Q: The target is a bacterial HEPN domain-containing protein.

Target sequence: MNKQGITKLTRYWLETAKHDYDTMLSLFKTKRYSDALFYGHMVLEKTFKGLIVHSTREQAPYIHDLVRLQEIAGLKLSEEEIDLLDEINDFNIRARYPEYKLRFYKLCTKTYAKSYMDKIIRLYAELCRTLK

Starting minibinder: MVRRYIRAIRRHFRAAVRRDGGPPGFASLTPEEQAELRELRARLSAEEVEKIRKQFGALDPDLAAFFNAVEEAIQ

Predicted starting complex, target first:
């Protein structure tokens, strides 16, 4: 892929991640906590895909696993940040499967969701600074 | 080793849910997944396993149930 194609694709992923980030914040503000955390996964997934295109000069892989994506992006995240990504991976599953969806909705109190929201916001900001 | 076991537990939980759509047990796992958990578990002390049990039990009842099913089957 040429330099212009890489730049456009990187921008696409990062712009769509920013759009989902704003959605995540709005969902939390309107007390849709489980939906907010599901969007938190999507924000990080799209951000990692932008980083992968930027660093590898190839299309991002069709993967939802945040731990795999950060590895492919070549990032040196802390073990605590990797644990966070592994936990956020669970939100993608719980929000999608009927067996877990109602329980996930009930699990996501304001306090539960806020602890993850704060970490997701900080990590997202850190990842965005990596491209500057 | 504790991080590796926790991550393997979460990863195999997710994979089993994707296959079956419901609460997994140890039998829901493939032989390869079972073997990985047995290998990683063998490297942990009883004290380390109890820390993991307490962590899952405090925060995540579905994952705690899966963890307990794995520990019961491995013993």
């Amino acid at each position: 892929m040429n330099k212009q194609g890489i730049t456009k694709l990187t921008r696409y992923w990062l712009e769509t991640a920013k759009h989902d980030y704003d959605t995540m914040l709005s969902l939390f503000k309107t007390k849709r906590y489980s939906d907010a955390l599901f969007y938190g996964h999507m924000v990080l997934e799209k951000t990692f895909k932008g980083l992968i295109v930027h660093s590898t000069r190839e299309q991002a892989p069709y993967i939802h696993d945040l731990v795999r994506l950060q590895e492919i992006a070549g990032l040196k995240l802390s073990e605590e940040e990797i644990d966070l990504l592994d936990e956020i991976n669970d939100f993608n599953i719980r929000a999608r499967y009927p067996e877990y969806k109602l329980r996930f909705y009930k699990l996501c109190t304001k306090t539960y969701a806020k602890s993850y929201m704060d970490k997701i916001i900080r990590l997202y900001a850190e990842l965005c600074r990596t491209l500057k | 080793m504790v991080r590796r076991y926790i991550r393997a537990i979460r990863r195999h939980f997710r994979a089993a849910v994707r296959r079956d759509g419901g609460p997994p047990g140890f039998a829901s796992l493939t032989p390869e997944e079972q073997a990985e958990l047995r290998e990683l578990r063998a490297r942990l002390s009883a004290e380390e396993v109890e820390k993991i049990r307490k962590q899952f039990g405090a925060l995540d009842p579905d994952l705690a149930a899966f963890f307990n099913a794995v520990e019961e089957a491995i013993q």

All structures and outcomes here are computed rather than measured.

How would you rate the binder replacements F13→W + G22→P + D60→N for affinity: positive, negative or null?

A: Strongly positive, by prediction. On the binder's first helix, F13 touches only target Y100, whereas the larger W13 hydrogen-bonds to it and also reaches D90, I93 and R94. In the following loop, P22 trades glycine's backbone hydrogen bond for packing against target Y97, E99 and Y100. N60 swaps a salt bridge to target R94 for a hydrogen bond and removes a negative charge beside D90. Better packing and less repulsion may both contribute. This mutant becomes the running best.

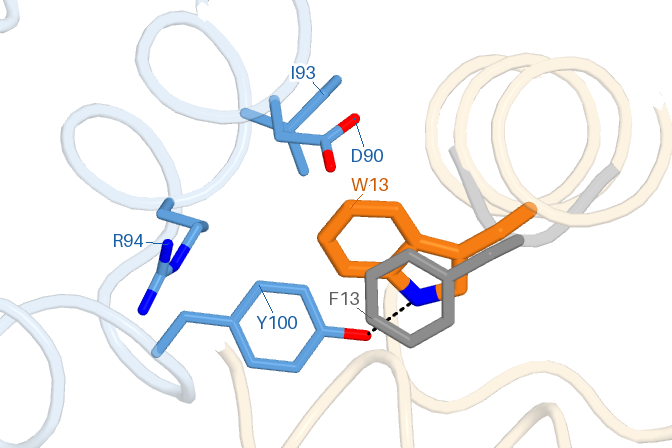
F13→W beside target D90, I93, R94 and Y100, with the old side chain gray, the new one orange and target residues blue. In every panel, a dashed line is a polar contact in that particular model; a bond that most other predictions lack is treated as absent in the text.

Q: Is the R3→A + P61→Y mutant worse at binding than the running best?

A: Yes, it is predicted to be far worse. Alanine gives up R3's salt bridge to target D83 and its contact with E79. On the fourth helix, Y61 adds a hydrogen bond to the backbone of target Y100, apparently without compensating.

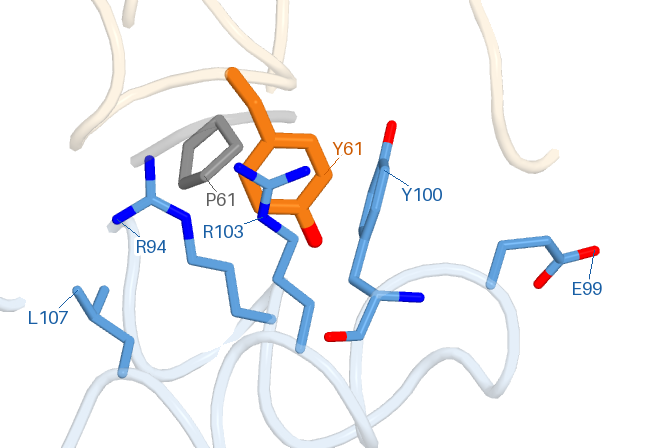
P61→Y with target R94, E99, Y100, R103 and L107.

Q: What would you expect from R7→K + R14→K?

A: Expect much weaker binding. These first-helix arginines form salt bridges with target E79, D83, D86 and D90 and hydrogen-bond to the target backbone. The lysines keep only the bridges to D83 and D86, and the binder sits differently. Charge alone seems insufficient without arginine's broad, hydrogen-bonding guanidinium group.

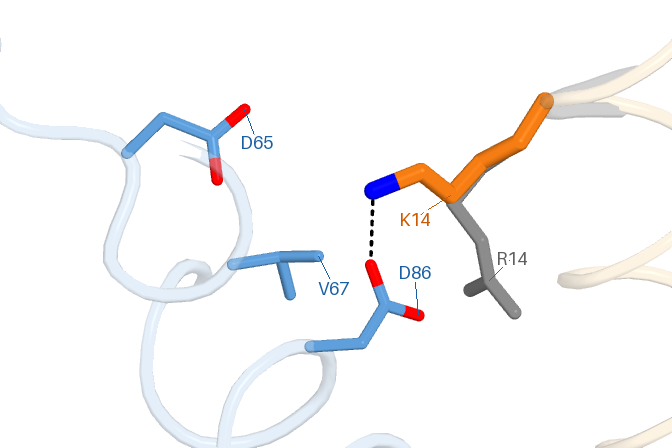
R14→K with target D65, V67 and D86, the old binder overlaid on the new pose.

Q: How does V17→M + L63→F rate for affinity?

A: Negative, in the prediction. M17 keeps valine's contacts with target I93, Y97 and Y100 and adds A95, while F63 loses leucine's faint contact with target D90. Binder W13 loses its hydrogen bond to target Y100 and its contact with R94, so the added bulk may unsettle neighboring packing.

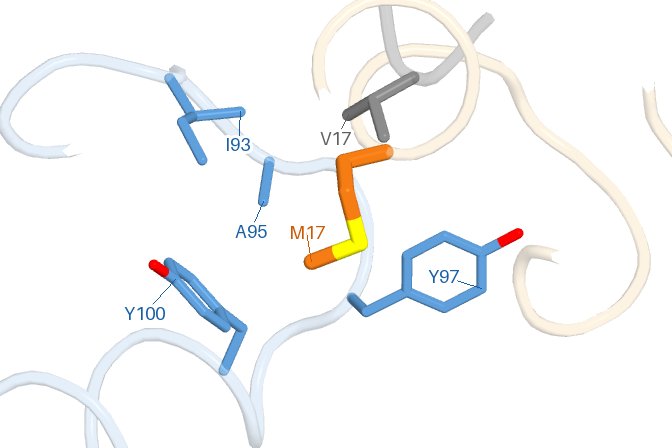
V17→M among target I93, A95, Y97 and Y100.

Q: Does R18→Y + P22→L + P61→Y bind less well than the running best?

A: Yes, much less well, as modelled. Y18 removes a positive charge near target R96 and reaches Y97, and Y61 again bonds to the target backbone. However, L22 loses proline's hold on target Y97, E99 and Y100, which may outweigh those gains.

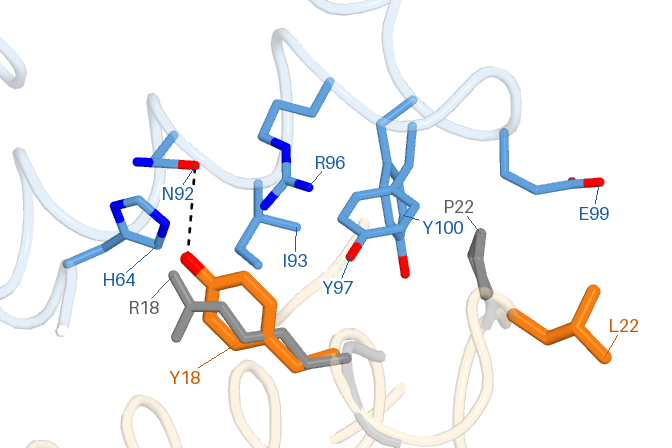
R18→Y + P22→L with target residues including I93, R96, Y97, E99 and Y100.

Q: What should happen with R3→K + N60→A + D62→V?

A: Expect a large drop in affinity. K3 still pairs with target D83 but leaves E79, A60 cannot make asparagine's hydrogen bond to target R94, and V62 forfeits the salt bridge to target R103. Any of these losses could matter.

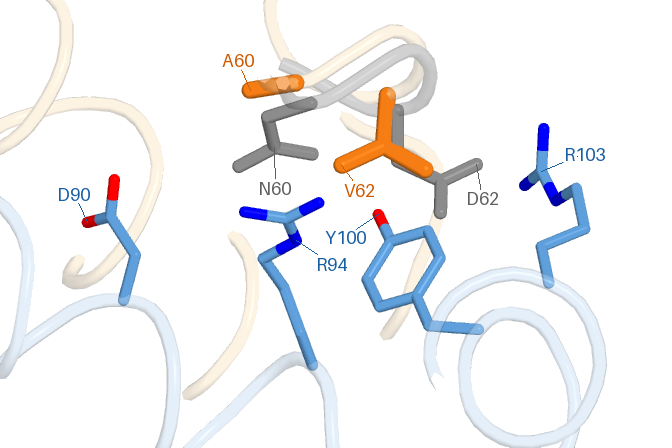
N60→A + D62→V near target D90, R94, Y100 and R103.

Q: Is R7→Y + V17→T + L59→W positive, negative or null for affinity?

A: Strongly negative, by computation. Y7 hydrogen-bonds to target E87 but lacks arginine's salt bridges, and the more polar T17 lets go of target I93, Y97 and Y100. On the third helix, W59 lies against target F104, L107 and Y112 but loses its backbone hydrogen bonds, and the binder shifts.

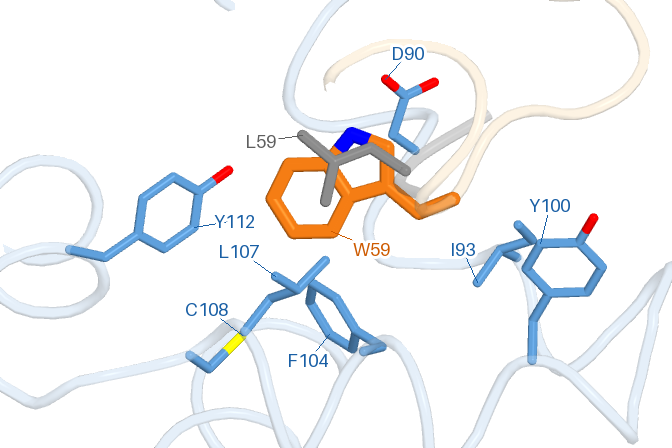
L59→W with target residues including F104, L107 and Y112, the old binder overlaid on the new pose.

Q: Is R14→Y + L59→F a poorer binder than the running best?

A: Yes, it is predicted to be much poorer. Y14 still rests against target N89 and I93 but cannot form salt bridges with D86 and D90. F59 keeps its backbone hydrogen bonds here, so losing the arginine looks the likelier cause.

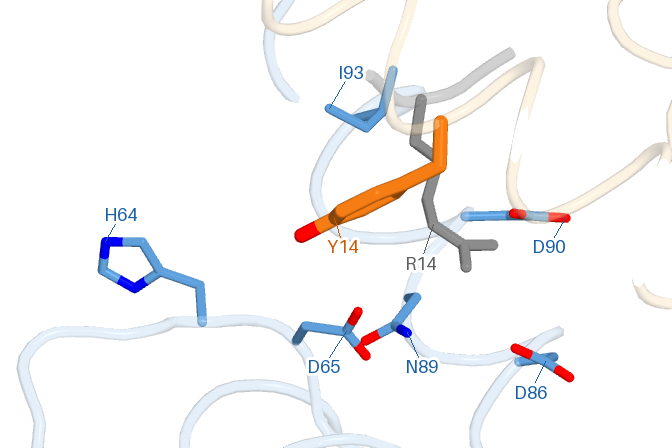
R14→Y with target residues including D86, N89, D90 and I93.

Q: What would you expect if the binder carried R3→H + P22→I?

A: Expect weaker binding. H3 loses arginine's contacts with target E79 and D83, I22 loses proline's with target Y97, E99 and Y100, and the binder docks differently. The original residues may help pin opposite ends of the first helix.

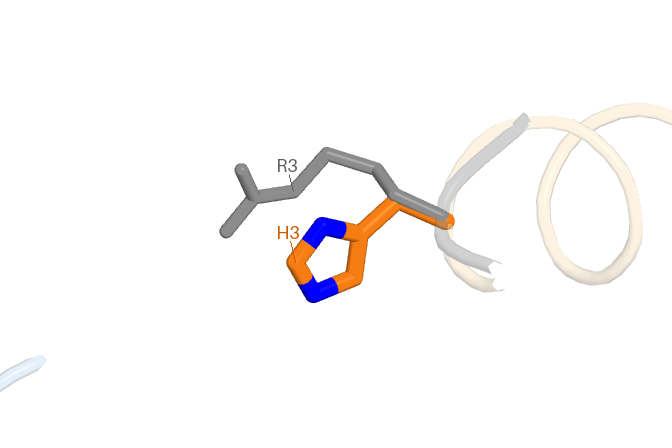
R3→H, with the old binder overlaid on the new pose and no target residue near enough to draw.

Q: How would you rate L59→F + D62→L?

A: Strongly negative for predicted affinity. F59 only grazes the target, without the backbone hydrogen bonds to R94 and Y112. L62 stays against target Y100 but gives up the salt bridge to R103. As in the mutant containing V62, binder W13 also loses its hydrogen bond to target Y100.

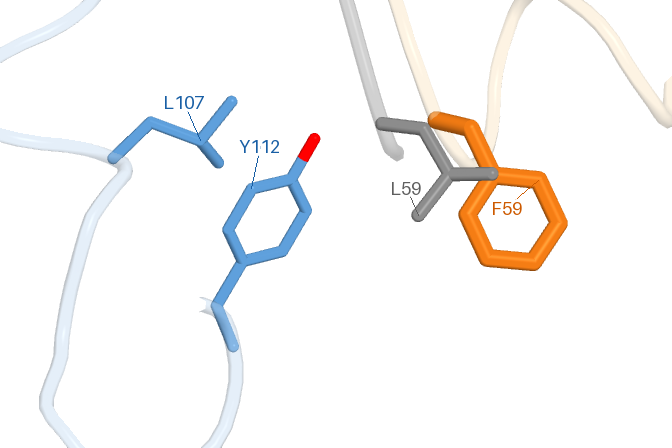
L59→F beside target L107 and Y112.

Q: Is R4→K + K51→E + N60→D worse than the running best?

A: Yes, modelled binding is weaker. Binder positions 4 and 51 make no lasting target contact before or after. D60 regains its salt bridge to target R94 but puts a negative charge back near D90, and binder L59 loses its backbone hydrogen bonds to target R94 and Y112.

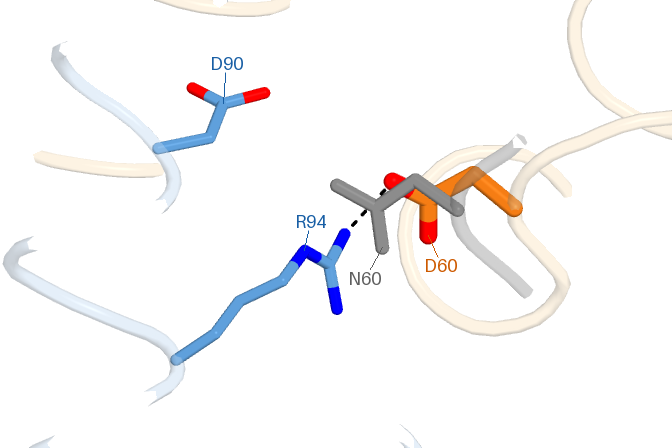
N60→D with target D90 and R94.

Q: And what would R43→A + N60→D do?

A: Expect weaker binding again. Position 43, on the binder's second helix, does not engage the target, and the changes around D60 repeat. The same result with different companions points to the aspartate, probably because repulsion from target D90 and the lost backbone bonds outweigh its salt bridge.

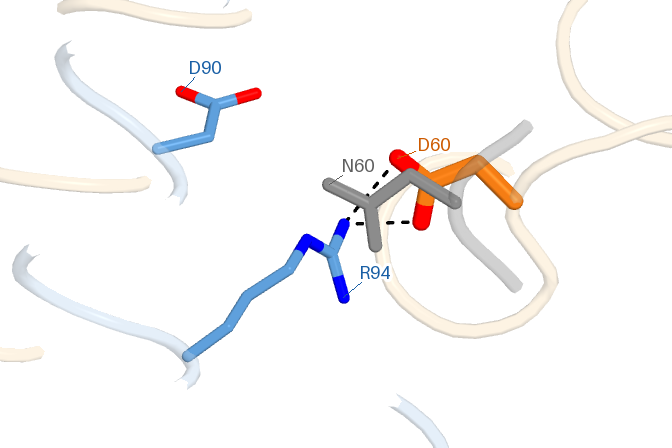
N60→D in this mutant, beside target D90 and R94.

Q: How does R10→H + E71→V rate for affinity?

A: Positive, by prediction. H10 keeps arginine's contacts with target D86 and E87 and exchanges the salt bridge to D90 for a hydrogen bond. Binder N60 also gains a hydrogen bond to target D90, although binder R18 loses its own to target N92. Position 71 stays off the interface, and the two replacements' contributions are not separated. Both carry forward into the new running best.

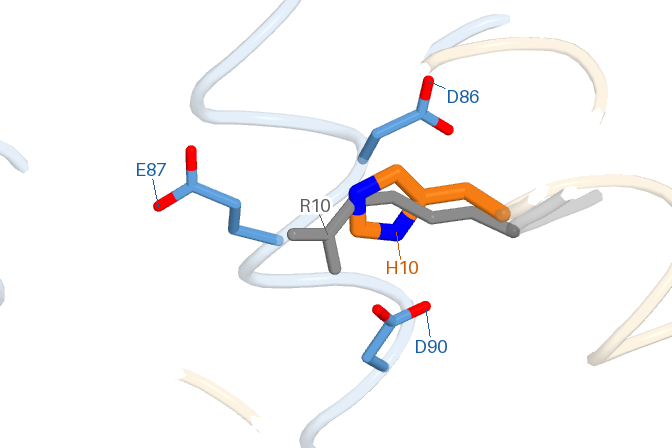
R10→H with target D86, E87 and D90.

Q: Is H10→R + R18→E + L63→V worse at binding than that design?

A: Yes, far worse, as computed. Yet R10 forms salt bridges with target D86 and D90, E18 turns repulsion from target R96 into a salt bridge, and V63 brushes target D90 much as leucine does. Binder L59 loses its backbone bond to target R94, but the contacts do not readily explain so large a drop.

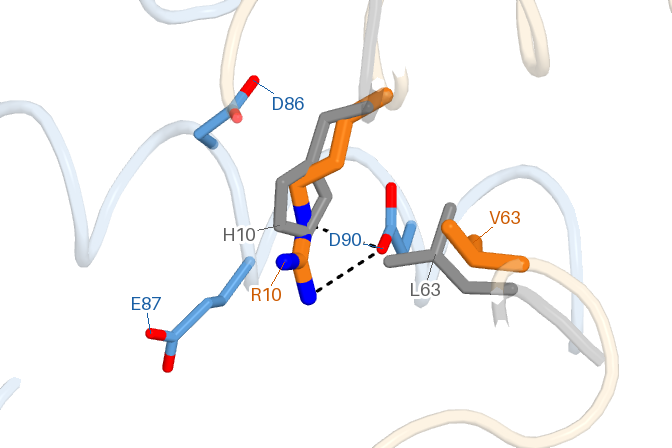
H10→R + L63→V near target D86, E87 and D90.

Q: What would you expect of R3→T + P22→F?

A: Expect much weaker binding. The short, neutral T3 loses the salt bridges to target E80 and D83. F22 touches target Y100 and R103 but abandons Y97 and E99, suggesting that the large ring fits this surface less well than proline.

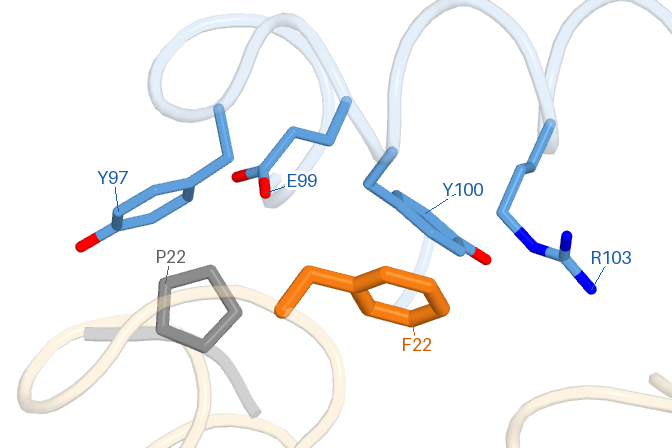
P22→F with target Y97, E99, Y100 and R103.

Q: Is H10→R + L59→Q positive, negative or null?

A: Null, with predicted affinity about the same, so the running best stays. R10 restores the salt bridge to target D90, and Q59 preserves the bonds to target R94 and Y112, which use its backbone. This cautions against crediting histidine alone for the earlier gain.

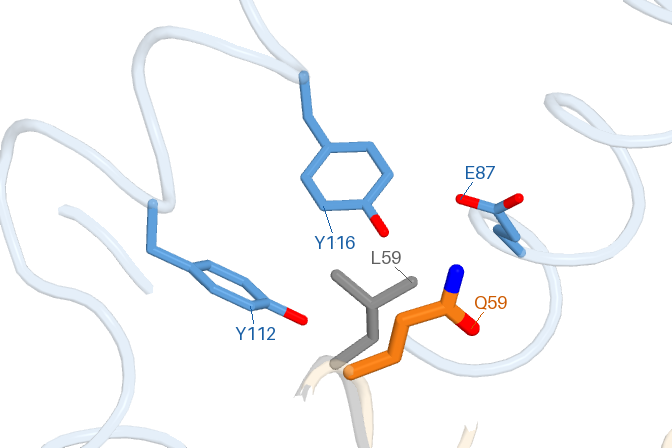
L59→Q near target E87, Y112 and Y116.

Q: Does L59→Q + L63→V bind less well than the running best?

A: Yes, according to the prediction. Q59 now hydrogen-bonds to target E87 and loses its backbone bond to R94, while binder H10 loses contact with that glutamate. V63 still only skims target D90. Since Q59 is tolerated in the previous mutant, valine may be responsible, perhaps through the binder's internal packing.

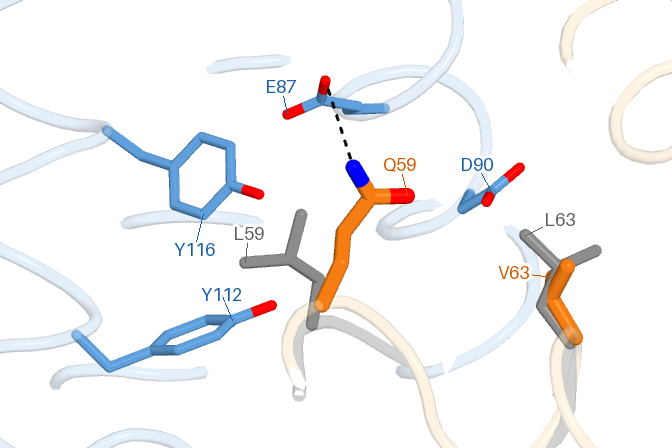
L59→Q + L63→V with target E87, D90, Y112 and Y116.

Q: Which design is best overall?

A: The one carrying R10→H + F13→W + G22→P + D60→N + E71→V. It is predicted to bind far better than the start, with a confidently modelled interface.

Final sequence: MVRRYIRAIHRHWRAAVRRDGPPPGFASLTPEEQAELRELRARLSAEEVEKIRKQFGALNPDLAAFFNAVVEAIQ

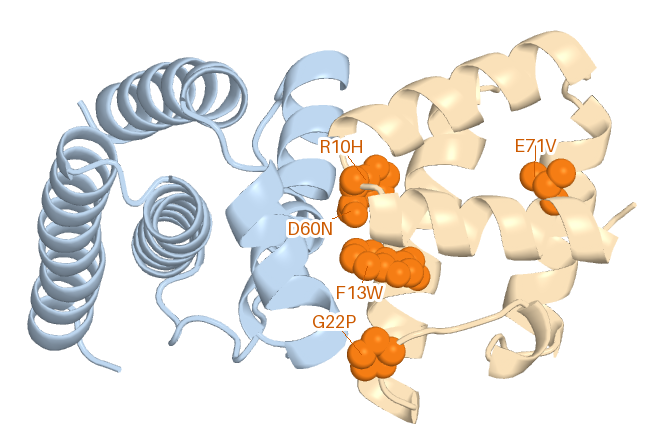
The final complex, with the target pale blue, the binder pale orange and side chains that differ from the start as orange spheres.

Q: What does this target want from a binder?

A: The predictions favor arginines at binder positions 3, 7 and 14, facing the target's acidic stretch from E79 to D90, with histidine or arginine at 10. Against target I93, Y97 and Y100, they favor a large hydrogen-bonding aromatic, W13, alongside compact, nonpolar V17 and P22. They also favor neutral, polar N60 between target D90 and R94, acidic D62 opposite target R103, and a backbone at binder position 59 placed to bond with target R94 and Y112.

Because the replacements come in groups, these preferences are inferences. The predictions argue against swapping out those arginines, even for lysine, putting an acid at 60 or a hydrophobic residue at 62, adding bulk at 22 or 59, and disturbing binder L63.